The surface that the binder covers on this Pseudomonas immunity 50 family protein is made of two stretches of chain, each with strand and loop segments, which offer backbone hydrogen-bonding groups alongside hydrophobic side chains. All structures and outcomes here are computed, with a model's assessment of the interface standing in for measurement.

Target sequence: MKFWNELDGSVFLSKVFSTPVPINAIELFGVSIDNDKNNMTIGFDIDEVPDVIPEKWSRTKFNTCRLGLEFGEVRELSMKNIPTSSKLKVEIKKTENSYLVDISTGVSVIRFTAKFVFLRGPTVYFNAERL

Starting 85-residue minibinder: SSDYQDKIESVEVVESSNGKIWILIIFFKDGEVVEVPLVKGPSDKFDKEKVTLTLYKDGTVTLNGKLLTQEEAKEIYEEIEKANQ

The binder's first strand pairs with the backbone of target M79 and I82, and its fourth with target V31 and I33. Binder W22 contacts both stretches, while the loop before the fourth strand gathers around target N35. Each step alters the incumbent, the best design so far.

Step 1 combines W22->F and L38->F in the binder's second and third strands. The tryptophan rests against target I33, D34, N35, N38, V74 and L77, and the leucine against target N35. Predicted affinity decreases, and the variant cannot be placed reliably. A smaller ring may fail to span the tryptophan's broad site, though added bulk at position 38 could also be responsible.

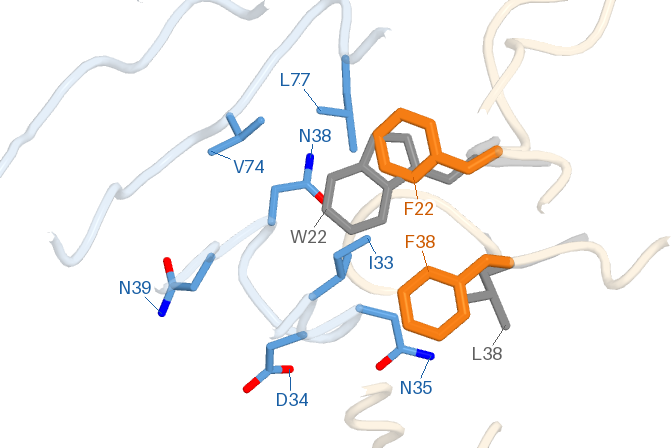
W22->F and L38->F near target I33, N35, V74 and L77, with old side chains gray, new ones orange and target residues blue. Throughout, dashed lines are the polar contacts of just the one model drawn; the description keeps to bonds found in a majority of the models.

Step 2 makes V51->F and Q70->P. The loop valine hydrogen-bonds through its backbone to target N35, while the helical glutamine has no lasting target contact. The variant ranks worse, with an uncertain binding mode. Either a crowded loop or a helix disturbed by proline could account for this.

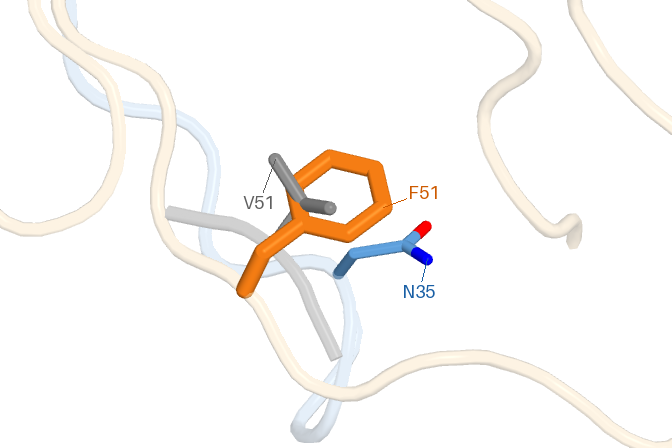
V51->F beside target N35.

In step 3, E12->Q alters a first-strand residue lying against target K80, and K50->M a loop residue lying against target D36. The pair is computed to be unfavorable and yields no dependable structure. Each substitution removes a charge near an opposite one, so lost electrostatic attraction is a plausible cause.

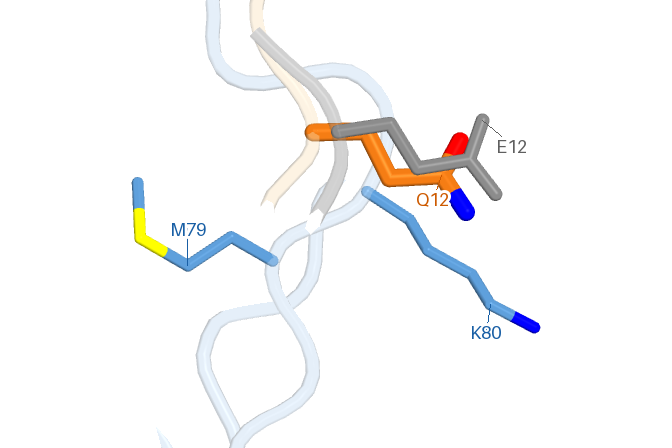
E12->Q beside target M79 and K80.

Step 4 tests E49->K alone, at a loop position whose backbone hydrogen-bonds to target N35. Predicted affinity is essentially unchanged, and the starting design remains the incumbent. The bond survives the charge reversal, as suits a contact made by the main chain.

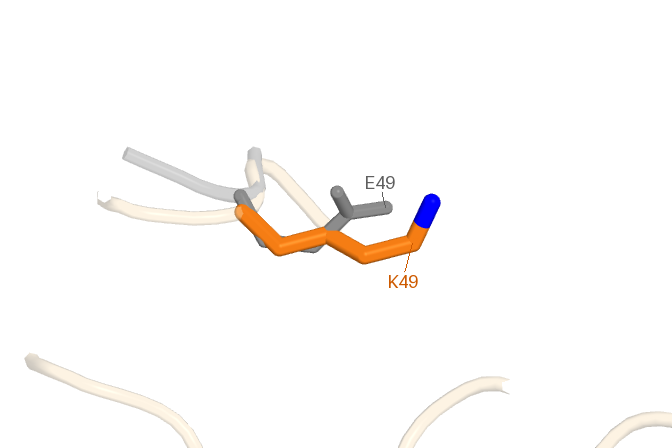
E49->K, with no target residue near enough to draw.

Step 5 joins G41->Y in a loop to L55->V in the fourth strand, where the original residues pair with the backbones of target N35 and V31, respectively. The variant scores below the incumbent, and its placement is unresolved. Glycine may permit a loop shape that tyrosine resists, but the effect of the shorter valine cannot be separated.

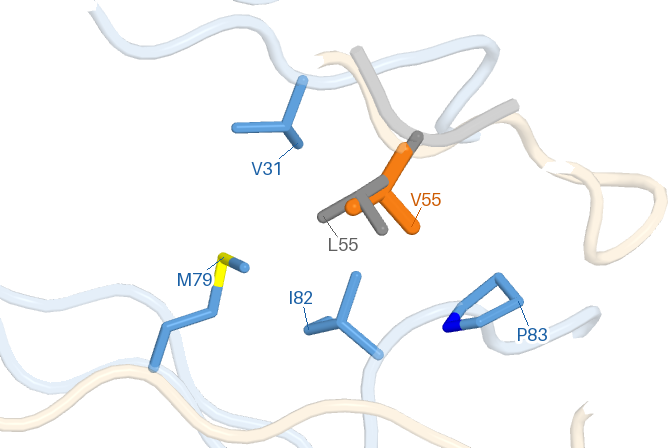
L55->V among target V31, M79, I82 and P83.

Step 6 introduces E15->D and K50->E. Binder E15 reaches from the first strand to touch target E76 and hydrogen-bond to its backbone; K50 adjoins target D36. The combination is predicted to destabilize the complex and gives no trustworthy geometry. Aspartate may be too short for the bond, and glutamate at position 50 may repel target D36.

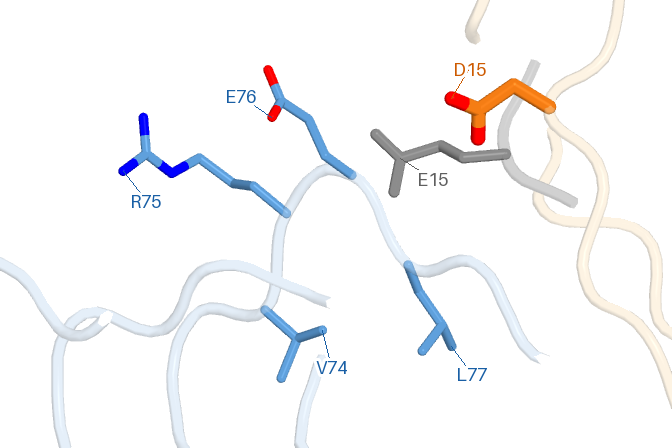
E15->D near target V74 through L77, with the variant laid onto the incumbent's pose.

Step 7 is the single substitution L53->F in the fourth strand, where leucine both pairs with the backbone of target I33 and packs against it. Predicted affinity increases, and the variant becomes the incumbent. Phenylalanine keeps both interactions, and binder L55 now touches target P83, although binder K40 and E49 lose hydrogen bonds to target V74 and N35. The ring may fill the space beside the paired strands more fully, but the contacts offer no clear explanation.

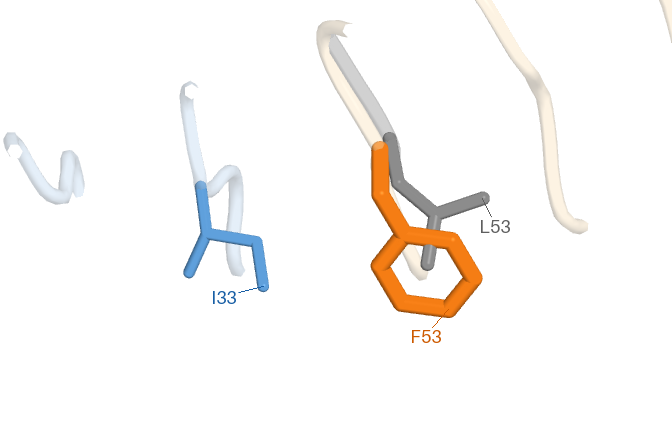
L53->F beside target I33.

Step 8 couples V11->S with E49->K. The first-strand valine touches target M79 and pairs with the backbone of target I82, whereas E49 now has no persistent partner. This design ranks better, and both substitutions are carried forward. Serine extends the backbone pairing to target N81 and adds a side-chain hydrogen bond to the I82 backbone, while K49 restores the backbone bond to target N35. The earlier neutrality of E49->K suggests that the hydroxyl matters, though that test used a different background.

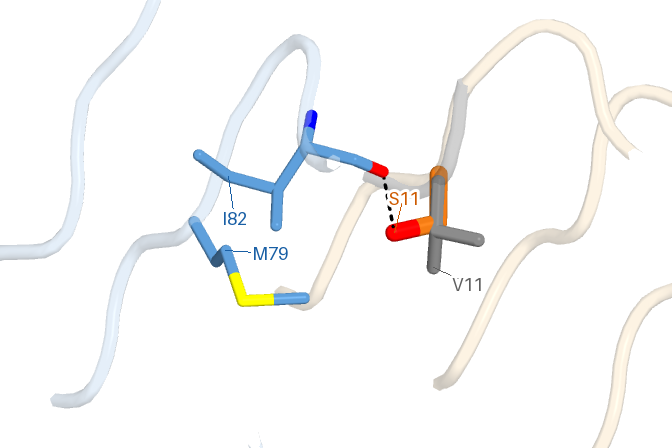
V11->S beside target M79 and I82.

Step 9 brings together L38->I, at the third-strand contact with target N35, and I80->M, at a helix position without regular target contact. The pair is computed to be favorable and is retained. Isoleucine still touches target N35, now joined by binder V51; the G41 backbone bonds to target N38, and K50 forms a salt bridge with target D36. Altered packing within the binder may settle this loop, through either substitution.

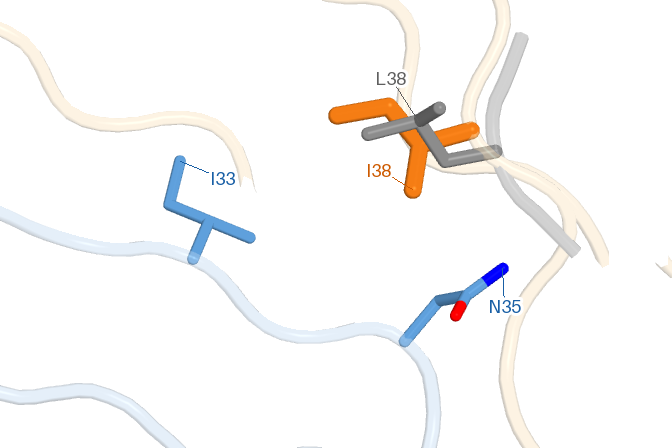
L38->I beside target I33 and N35.

Step 10 replaces two hydroxyl residues through S11->I and T54->Q. Serine bonds to the backbone of target N81 and I82, and the fourth-strand threonine to target S32. Predicted affinity decreases sharply. I11 keeps only the backbone pairing with target I82, and Q54 touches target S32 without a hydrogen bond. Losing these short polar links probably outweighs the packing gained elsewhere.

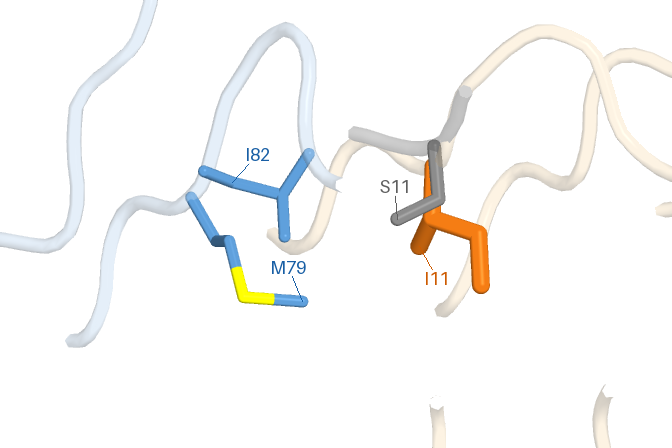
S11->I beside target M79 and I82.

In step 11, I8->G removes a loop side chain resting on target P83, and F53->W enlarges the residue paired with target I33. The variant ranks far worse, with no well-defined docking. Tryptophan may exceed the room that accommodates phenylalanine, while glycine may give up packing and loosen the chain.

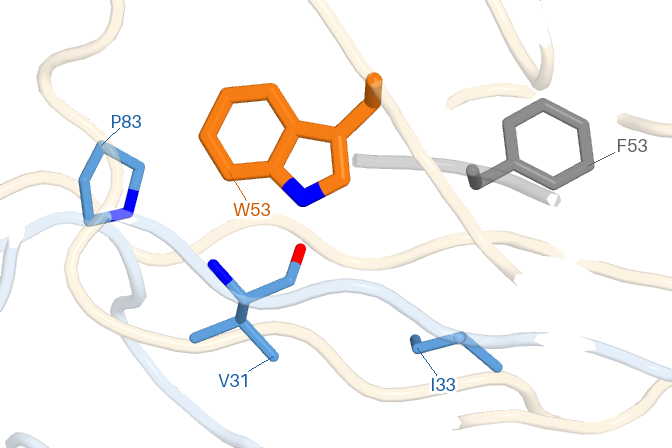
F53->W near target V31, I33 and P83, with the variant superposed on the incumbent's pose.

Step 12 makes E12->I and K48->E. Binder E12 lies against target K80, and the loop lysine only grazes target N35 and D36. The result scores far below the incumbent. The binder adopts a different pose, in which neither new residue holds a target contact. Removing an acid near target K80 and adding one near target D36 may disfavor the original arrangement.

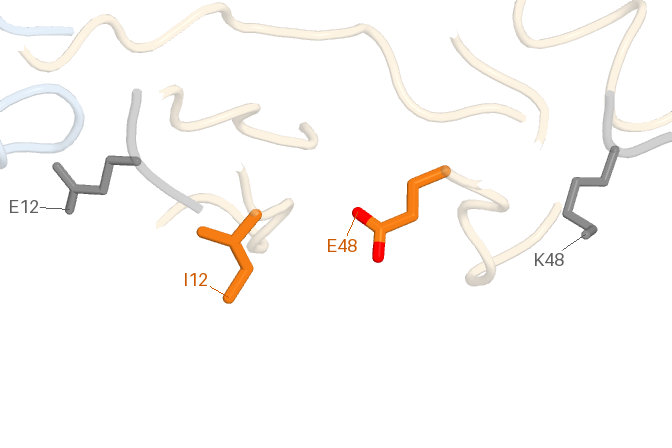
E12->I and K48->E, with the incumbent laid onto the variant's pose and no target residue near enough to draw.

Step 13 applies F53->M and L55->N to the fourth-strand residues paired with target I33 and V31. Together they are predicted to destabilize the complex greatly, and no reliable pose emerges. Backbone pairing may depend on the side chains that support it, and asparagine is both polar and a poor strand former.

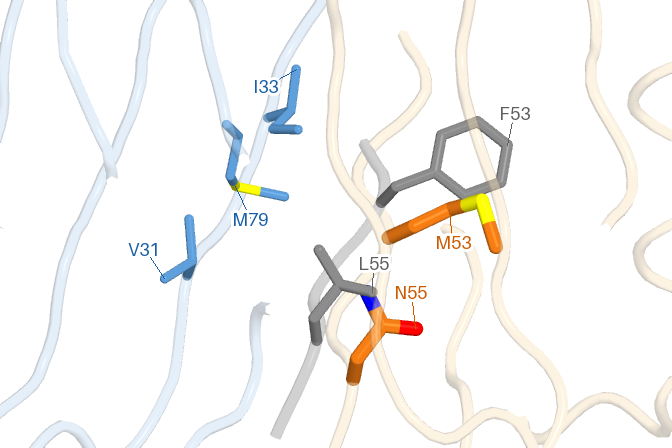
F53->M and L55->N near target V31, I33 and M79, with the variant laid onto the incumbent's pose.

Step 14 isolates T52->I, at a fourth-strand threonine that hydrogen-bonds to target D34. The substitution is computed to be strongly unfavorable. Isoleucine merely rests against the aspartate, and hydrogen bonds from binder S11 to target I82 and from G41 to target N38 are also lost. Both side chains are beta-branched, so the likely cost lies in denying a carboxylate its hydroxyl partner.

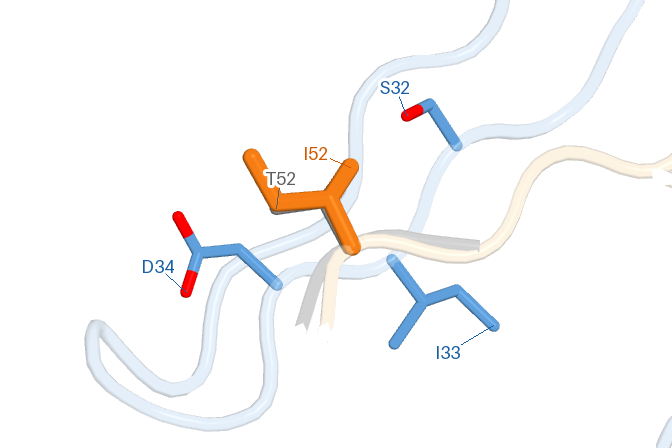
T52->I beside target S32, I33 and D34.

Step 15 combines D3->N near the binder's amino terminus with Y77->A in its helix. Neither original residue contacts the target consistently. The variant scores above the incumbent and replaces it. The new residues also lack steady contacts, but binder K40 regains a hydrogen bond to the backbone of target V74. Any benefit appears indirect, and the contacts leave its origin unclear.

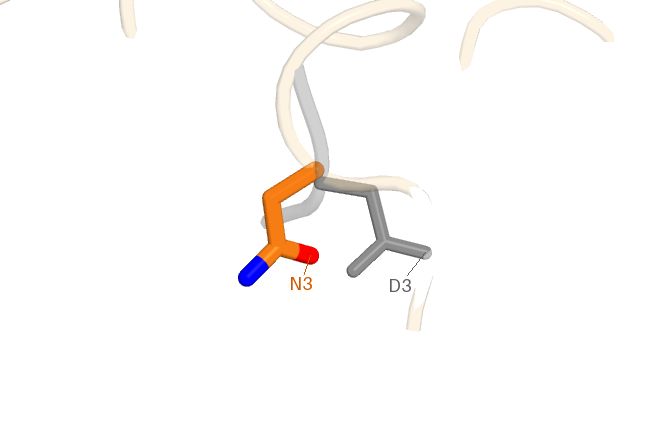
D3->N, with no target residue within drawing range.

Step 16 tests L55->E, where leucine pairs with the backbone of target V31. Predicted affinity decreases by a large margin. Glutamate keeps the pairing and touches target I82, while binder K40, G41 and V51 lose contacts with target N38 or N35. The probable penalty is a charge drawn out of water into hydrophobic surroundings.

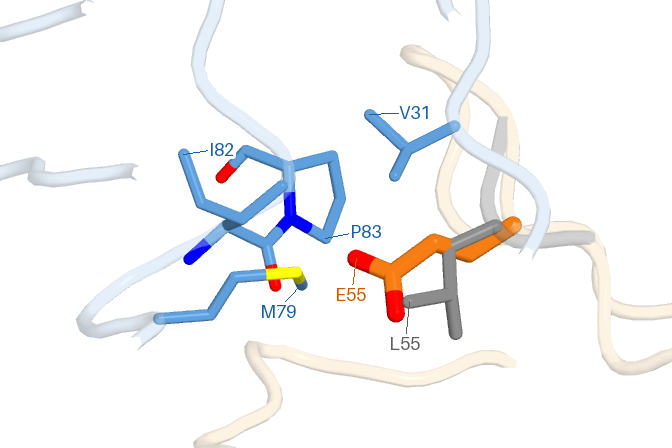
L55->E among target V31, M79, I82 and P83.

The best design is the incumbent from step 15, which ranks far better than the start and has a confidently predicted interface. It carries D3->N, V11->S, L38->I, E49->K, L53->F, Y77->A and I80->M.

Final sequence: SSNYQDKIESSEVVESSNGKIWILIIFFKDGEVVEVPIVKGPSDKFDKKKVTFTLYKDGTVTLNGKLLTQEEAKEIAEEMEKANQ

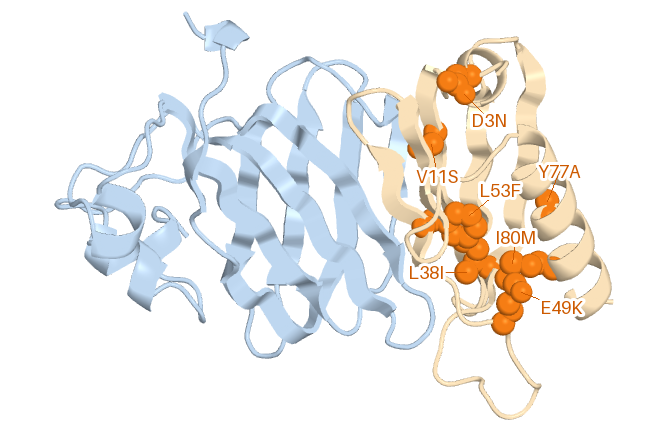
The final complex, with the target pale blue, the binder pale orange and side chains that differ from the start as orange spheres.

The predictions favor a binder that pairs backbones on both sides of the site: positions 11 and 13 with target M79, N81 and I82, and positions 53, 55 and 57 with target I33, V31 and F29. Phenylalanine is preferred at 53, threonine at 52 for target D34, and leucine at 55, where a charge is best avoided. Evidence from paired substitutions, which is less certain, supports small hydroxyl side chains at 11 and 54, tryptophan at 22, glutamate at 15, and a loop around target N35 that keeps G41 and V51. It also favors complementary charges, with binder E12 near target K80 and binder K48 and K50 near target D36. The changes to avoid are those that strip hydroxyls from polar partners, put acids beside target D36, or shrink the hydrophobic side chains at 22 and 55.